# An antibody Fv against an archaeal AsnC/Lrp ligand-binding domain

The antibody covered a glutamate-rich helix, the loop after it and a neighbouring strand with both polar and hydrophobic side chains. This surface belonged to an AsnC/Lrp transcription regulator ligand-binding domain-containing protein from unclassified Nitrososphaerota. All structures were predicted, and the effects on binding were computed from them rather than measured.

Target sequence: MPTAFVLIKCEEGEEPRIMRKLAGTDWVREVKPTVGHYDLLTKVASPSVEQLNEVIEEIHGHDKVRSTQVLLKMNEITEAA

Starting Fv: VH: QVQLVQSGAEVKKPGSSVKVSCKASGGSVVGGRLSWVRQAPGQGLEWMGWIFARLGKTNYAQKFQGRVIITADESSNTAYMELNSLKSEDTAVYYCAKGGYLDYYKPYYNNGLELGIWGQGTMVTVSS VL: DIVLTQTPLSLPVSLGDQASISCRSSQSLVNEDGYNILHWYLQKPGQSPKLLIYKASDRYSGVPDRFSGSGSGTDFTLKISRVEAEDLGVYFCSQSLQESSITFGAGTKLELK

A model of the two together, with the target as the first chain:
């Protein structure tokens, strides 16, 4: 199952609202606060690479999300399908 | 693999409107930004706007604001670009495009505007 | 809007030559995370544009390694180490740093001498 971790930088004070939105988003498995430059870490896992890309783009597109950085988890994502 | 198939060529009179369709397969039309880009004969590329239907967001280039309407229909998996008040200068090939798949071996930023997936283009000719 | 200036506008080559195309931006294309949000496309006659390079230096899937991108900030370069016949066409740089205002360079026509 294609899997990625997404680091999220939020506008200040928006983290709880963004966490709630992400919790209701398809293929989002976990959302946790982080320490350091980024504010949230989310685990996403989907049946296909196409759906994984869609959910990553959706996370980036939410209001009050300032930036995202995607970290991929497994070698199965490195294969062409 | 996402593929984008556009509607056929159109010939229009000045002052009329055109609506070009873009049907997706292998992915969803609403699950990311879908852009429209045009190219007049012998000219460069010009971005018109995008829709992110799942998030209820649109953006139009300032030049087209008020004349262009971009919509999407999830049930038919089809996006549309409507351009109103046509002029001869609107004669162009109109492309729909989506973000491509990027390298998963390293951390990346993805806003869906690295346009890796393009429709075949739709020629719209505006003449009296 | 961010203006992208390509040079040269026409680049005559012989097959096997090295080719170099420049794109200069009116403002920095570095985003908050340090990525350069500049892309390169090739359009062959009668075809849709094809993405070659994204984020200044990353090759898109299926693009041969004779294509390389470099640069940062405002100055970017696309290089072709050994031009082949299928490389002929018009090259466009594009920026998507401003999600509400995507812009393209005017294009560089790579053509035989």
């Amino acid at each position: 199952m294609p899997t990625a971790f997404v680091l999220i930088k939020c506008e200040e004070g928006e983290e709880p609202r963004i966490m709630r939105k992400l919790a209701g988003t398809d293929w989002v498995r976990e959302v946790k606060p982080t320490v350091g430059h980024y504010d949230l870490l989310t685990k996403v896992a989907s049946p296909s690479v196409e759906q994984l890309n869609e959910v990553i783009e959706e996370i980036h597109g939410h209001d009050k999300v300032r930036s995202t950085q995607v970290l991929l988890k497994m070698n199965e994502i490195t294969e062409a399908a | 693999q996402v593929q984008l198939v556009q509607s056929g060529a159109e010939v229009k009179k000045p002052g009329s409107s055109v609506k070009v369709s873009c049907k997706a397969s292998g992915g969803s039309v609403v699950g990311g930004r879908l852009s429209w880009v045009r190219q007049a004969p012998g000219q460069g590329l010009e971005w018109m706007g995008w829709i992110f239907a799942r998030l209820g967001k649109t953006n139009y280039a300032q030049k087209f604001q008020g004349r262009v309407i971009i919509t999407a229909d999830e049930s038919s998996n089809t996006a549309y670009m409507e351009l109103n008040s046509l002029k001869s200068e609107d004669t162009a090939v109109y492309y729909c495009a989506k973000g491509g798949y990027l390298d998963y071996y390293k951390p990346y930023y993805n806003n869906g505007l690295e346009l890796g997936i393009w429709g075949q283009g739709t020629m719209v000719t505006v003449s009296s | 809007d961010i203006v992208l200036t390509q040079t040269p506008l026409s680049l005559p080559v012989s097959l096997g030559d090295q080719a170099s195309i420049s794109c200069r931006s009116s403002q920095s294309l570095v985003n908050e995370d340090g990525y350069n949000i500049l892309h390169w496309y090739l359009q062959k006659p009668g075809q849709s544009p094809k993405l070659l390079i994204y984020k200044a230096s990353d090759r898109y899937s299926g693009v041969p390694d004779r294509f390389s991108g470099s640069g940062s900030g405002t100055d970017f370069t696309l290089k072709i180490s050994r031009v082949e016949a299928e490389d002929l066409g018009v090259y466009f740089c594009s920026q998507s740093l401003q999600e509400s205002s995507i812009t393209f360079g005017a294009g560089t026509k790579l053509e035989l001498k």

Numbering is sequential along each chain. Residues marked heavy or light belong to the antibody, and all others to the target. At the start, heavy CDR-H1 and CDR-H2 faced the helix around Glu54, Glu57 and Glu58, CDR-H3 reached across to the strand at Val70, and the light chain met Arg66 and Ser67. Each variant was compared with the parent sequence, the best design up to that point.

## Heavy N110L

Heavy N110L, in CDR-H3, was predicted to be neutral. The asparagine had only grazed Glu57 and His60, whereas leucine rested against Ile56. That hydrophobic contact brought no evident gain, and the parent sequence stood.

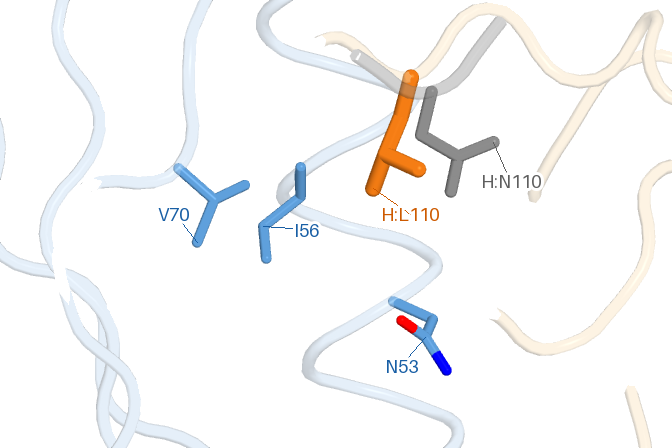
Heavy N110L is shown with Asn53, Ile56 and Val70, with the old side chain gray, the new one orange and target residues blue. These views use one predicted model apiece and draw its polar contacts as dashes; the text counts only contacts that most of the models share.

## Heavy S28D

Heavy S28D came out behind in the prediction and was dropped. This CDR-H1 serine had hydrogen-bonded to Glu54 through both backbone and side chain. Aspartate kept the backbone bond but replaced a hydroxyl donor with a carboxylate, which probably repelled the glutamate.

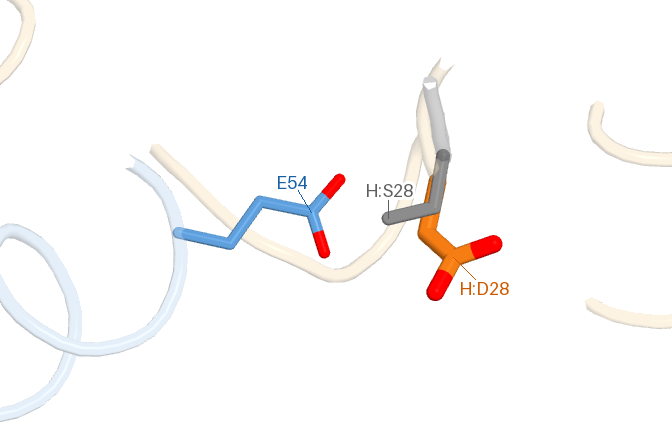
Heavy S28D is shown beside Glu54.

## Heavy L102F and Y109E

Together, heavy L102F and Y109E in CDR-H3 were predicted to be neutral and were not kept. Neither residue at heavy 102 touched the target consistently. Heavy Glu109 preserved the tyrosine's hydrogen bond and packing with His60 and also reached Thr68, suggesting that a ring was dispensable there. Heavy Leu55 gained contact with His62.

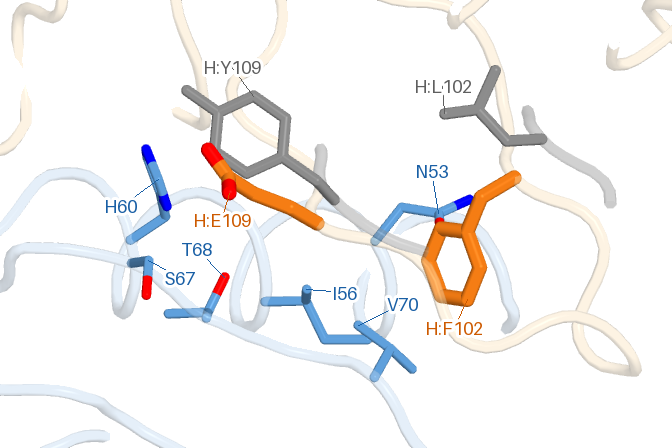
Heavy Y109E and L102F are shown with Asn53, Ile56, His60, Ser67, Thr68 and Val70.

## Heavy G99R and P107E

The CDR-H3 pair heavy G99R and P107E came out ahead in the prediction and entered the parent sequence. Where glycine had made no lasting contact, arginine formed a salt bridge with Glu57. The proline had lain against Gln69 and Leu71, and its replacement hydrogen-bonded to Gln69. Either polar pairing could have been responsible.

Elsewhere, heavy Asn110 settled against His60, heavy Arg33 lost its backbone hydrogen bond to Glu57, and heavy Tyr101 left Asn53.

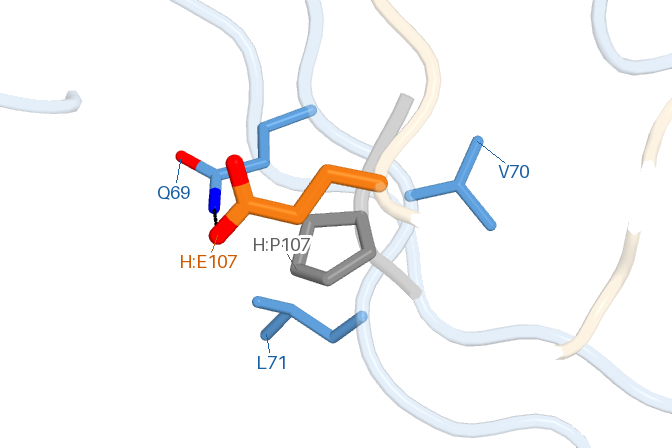
Heavy P107E is shown with Gln69, Val70 and Leu71.

## Heavy F52Y

In CDR-H2, heavy F52Y was predicted to be deleterious and was discarded. Both rings lay against Glu57 and Glu58, and tyrosine added a hydrogen bond to the Glu58 backbone. The contacts did not explain the loss, although stripping water from the hydroxyl may have cost more than the bond returned.

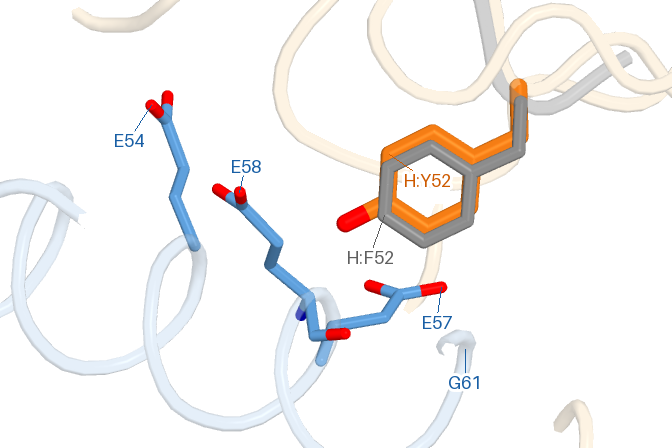
Heavy F52Y is shown with Glu54, Glu57, Glu58 and Gly61.

## Light S61A

Light S61A also came out behind in the prediction, leaving the parent sequence unchanged. This CDR-L2 serine had brushed Glu79, and alanine made no persistent contact. So marginal an interaction offered little explanation.

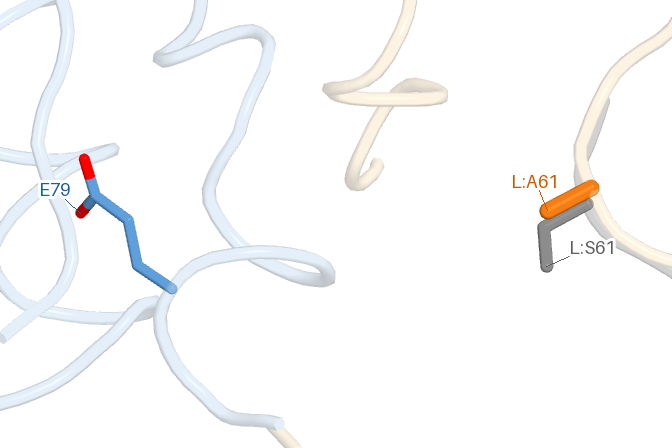
Light S61A is shown near Glu79.

## Heavy L55Y

Heavy L55Y was predicted to be strongly deleterious and was rejected. The CDR-H2 leucine had nestled against Glu58 and Gly61 at the end of the helix, but the tyrosine variant could not be placed reliably on the target. A glycine lets a partner approach the backbone closely, and the larger, rigid ring may not have suited that fit.

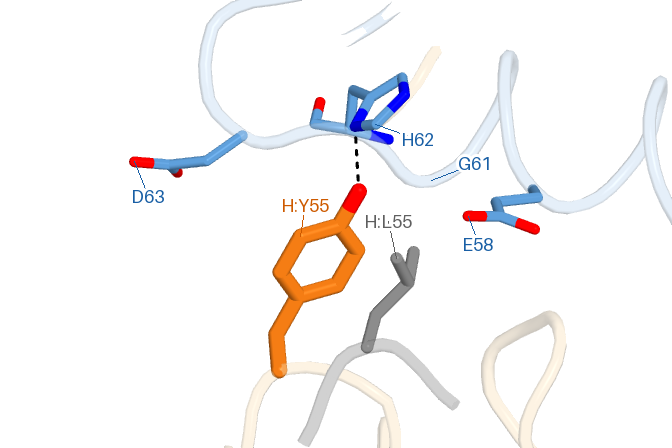
Heavy L55Y is shown with Glu58, Gly61, His62 and Asp63.

## Heavy G27L and Y108V

Combining heavy G27L with Y108V was predicted to be deleterious, so neither was retained. In CDR-H1, glycine had skimmed Glu50 and Glu54, and leucine skimmed only Glu54. In CDR-H3, tyrosine had packed against Val70 and shared a backbone hydrogen bond with it, whereas valine lay against Gln69 instead. Heavy Asn110 also lost His60. Weaker pairing with the strand was a plausible cause, though the mutations were not separated.

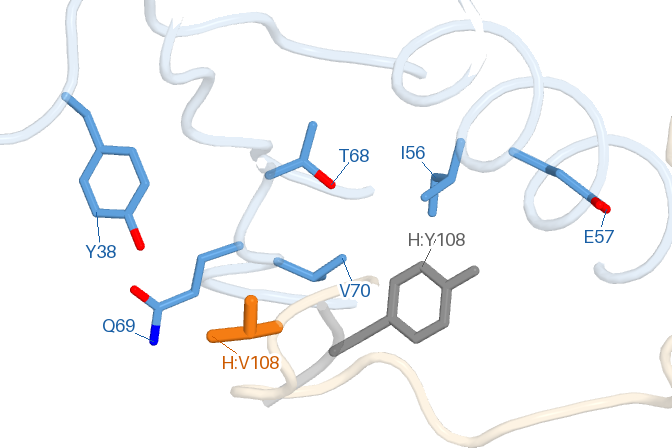
Heavy Y108V is shown with Tyr38, Ile56, Glu57, Thr68, Gln69 and Val70.

## Heavy R33Y

With heavy R33Y in CDR-H1, the variant came out ahead in the prediction and became the parent sequence. The arginine had by then been forming a salt bridge with Glu57, and tyrosine exchanged this for a backbone hydrogen bond to the same residue.

Heavy Tyr101 regained Asn53, heavy Tyr108 added a backbone hydrogen bond to Gln69, and heavy Tyr109 met Ser67, while heavy Asn110 lost His60. With heavy Arg99 also near Glu57, removing a competing positive charge may have let CDR-H3 settle better.

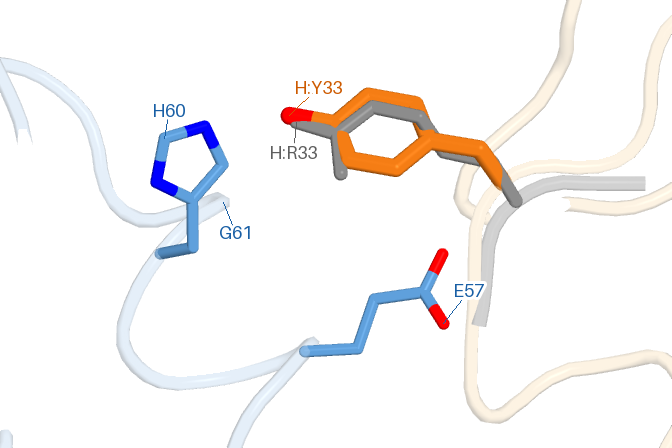
Heavy R33Y is shown with Glu57, His60 and Gly61.

## Heavy R54K

The prediction for heavy R54K in CDR-H2 was neutral, and arginine stayed. Its salt bridge with Glu54 gave way to a lysine salt bridge and packing with Glu58, one helical turn along, while heavy Tyr101 lost Asn53. Either glutamate apparently served as a partner for the positive charge.

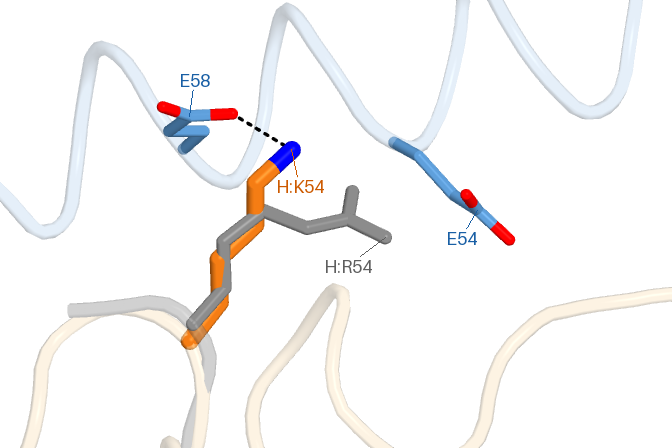
Heavy R54K is shown with Glu54 and Glu58.

## Heavy L55F and light D33K

Heavy L55F with light D33K came out far behind in the prediction and was set aside. The leucine had contacted Glu58, Gly61 and His62. The CDR-L1 aspartate had formed a salt bridge with Lys9 and hydrogen bonds to His37 and Ser67. No trustworthy binding arrangement emerged for the variant. Another ring at heavy 55, a positive charge facing Lys9, or both could have been the cause.

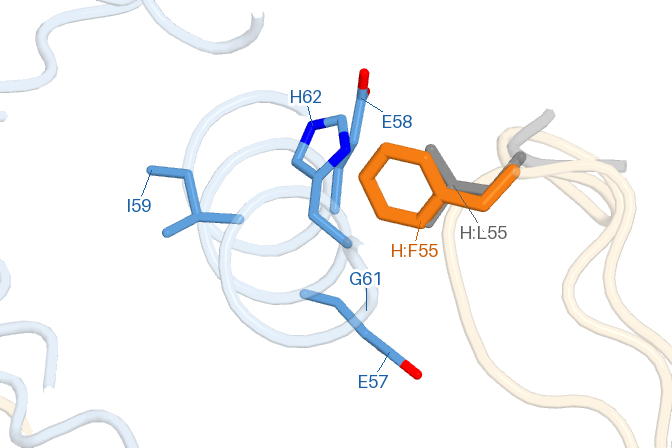
Heavy L55F is shown with Glu57, Glu58, Ile59, Gly61 and His62, with the variant superimposed on the earlier design's pose.

## Heavy Y101F and Y108S

The CDR-H3 mutations heavy Y101F and Y108S were jointly predicted to be deleterious and went no further. Heavy Tyr101 had leaned on Asn53, which phenylalanine hardly reached. Heavy Ser108 kept the backbone pairing with Val70 but lost the packing there and the hydrogen bond to Gln69. Both mutations thinned the interface, so the loss could not be assigned to either.

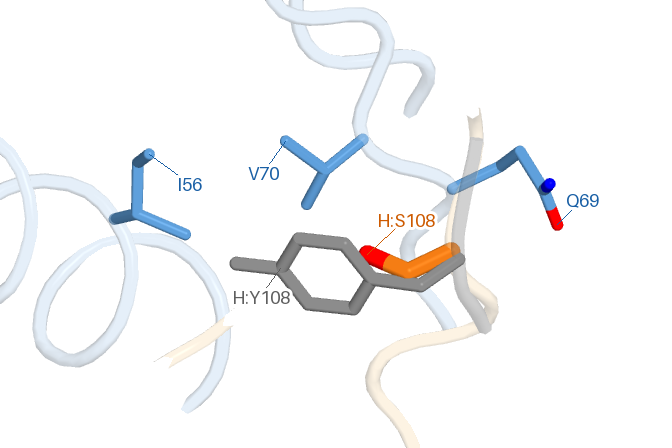
Heavy Y108S is shown with Ile56, Gln69 and Val70.

## Heavy R99K and L102K

Heavy R99K and L102K, both in CDR-H3, were predicted to be beneficial and were carried into the parent sequence. Heavy Arg99 had drifted to the margin of Glu57, whereas lysine lay against it and restored the salt bridge. Heavy Asn110 also gained a hydrogen bond to Glu57. Heavy Lys102, like the leucine, had no stable target contact. The contacts pointed to heavy 99, but extra positive charge at heavy 102 might also have helped near this acidic surface.

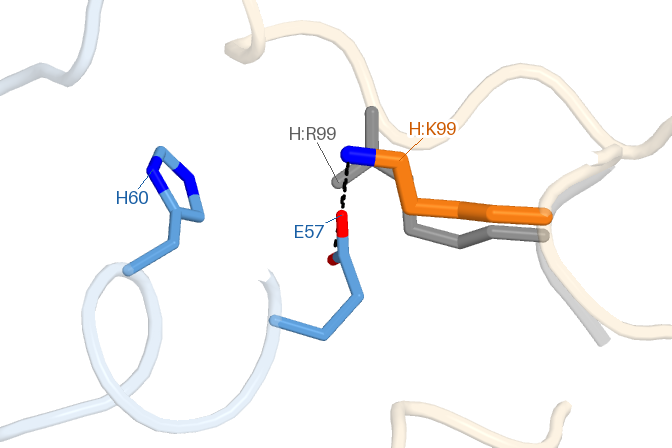
Heavy R99K is shown with Glu57 and His60.

## Heavy Y105N

In CDR-H3, heavy Y105N was predicted to be neutral and was not adopted. The tyrosine had rested on Met74, while asparagine only brushed Leu72. Heavy Tyr104 gained a hydrogen bond to Asn53, perhaps offsetting the lost packing.

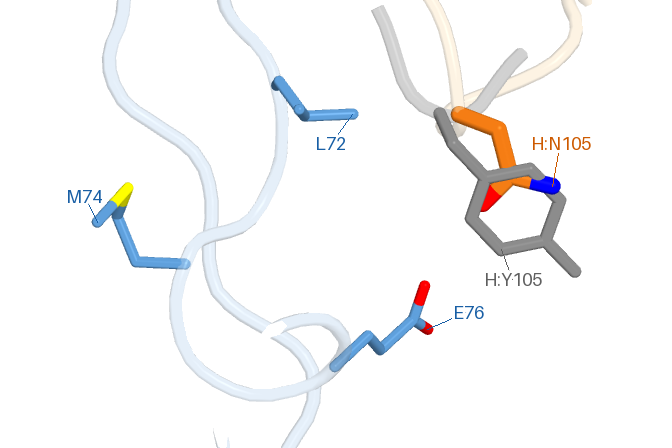
Heavy Y105N is shown with Leu72, Met74 and Glu76.

## Heavy Y109R and light D33T

Pairing heavy Y109R with light D33T was predicted to be strongly deleterious, and the parent sequence stood. The tyrosine had lain against Ser67 and Gln69, whereas arginine met Ser67 and Arg66, bringing like charges together. Threonine gave up the aspartate's bonds to Lys9, His37 and Ser67, keeping only a faint touch on Ser67.

The antibody shifted on the target. Heavy Tyr105 left Met74, and heavy Asn110 traded its bonds to Glu57 and the Thr68 backbone for a backbone hydrogen bond to His60. Both mutations plausibly spoiled the charge match to this basic patch.

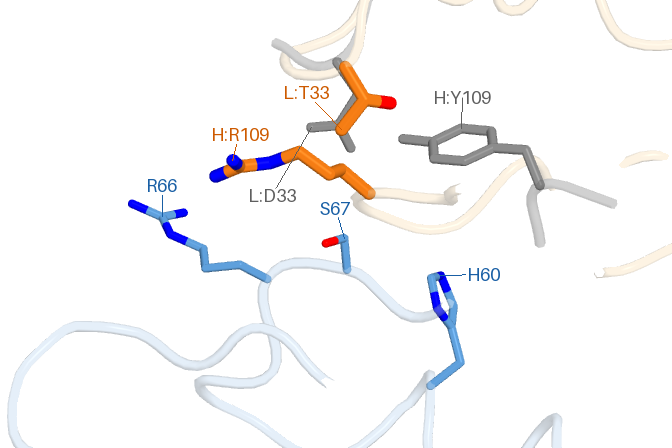
Heavy Y109R and light D33T are shown with His60, Arg66 and Ser67, with the old antibody superimposed on the new pose.

## The resulting design

The best design carried heavy R33Y, G99K (by way of arginine), L102K and P107E, with the light chain unchanged. It came out far ahead of the start in the prediction, with a confidently modelled interface.

Final Fv: VH: QVQLVQSGAEVKKPGSSVKVSCKASGGSVVGGYLSWVRQAPGQGLEWMGWIFARLGKTNYAQKFQGRVIITADESSNTAYMELNSLKSEDTAVYYCAKKGYKDYYKEYYNNGLELGIWGQGTMVTVSS VL: DIVLTQTPLSLPVSLGDQASISCRSSQSLVNEDGYNILHWYLQKPGQSPKLLIYKASDRYSGVPDRFSGSGSGTDFTLKISRVEAEDLGVYFCSQSLQESSITFGAGTKLELK

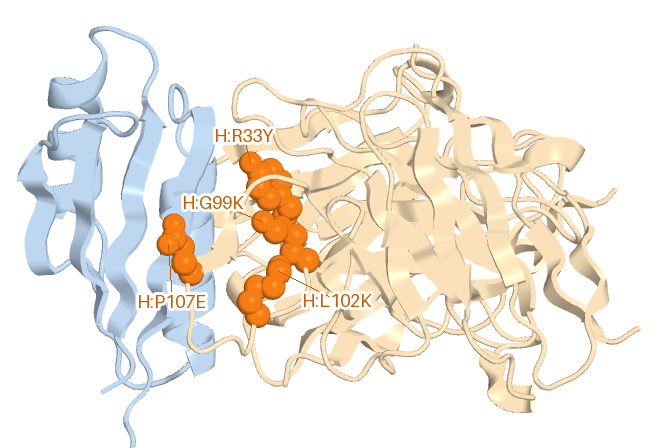
The final complex is shown with the target pale blue, the antibody pale orange and side chains that differ from the start as orange spheres.

## What this target wanted

Along the acidic helix, the predictions favored donors and well-placed positive charges: heavy Ser28 at Glu54, arginine or lysine at heavy 54, heavy Lys99 at Glu57, and heavy Lys57 at Asp63 just beyond. Aspartate at heavy 28 was disfavored, and tyrosine was preferred to arginine at heavy 33. For packing, they favored heavy Phe52 over tyrosine and heavy Leu55 over an aromatic ring.

Along the strand, the favored design paired the backbones of heavy Tyr108 and Asn110 with Val70 and Thr68, supported by heavy Asn111 and by heavy Glu107 at Gln69. Both variants that shrank heavy Tyr108 fell behind, although each carried a second mutation.

The light chain supplied the opposite charge, with light Glu32 at Arg66, light Asp33 at Lys9 and light Glu99 at His60. The predictions favored keeping these acids and avoiding positive side chains facing Lys9 or Arg66, though that evidence also came from paired mutations.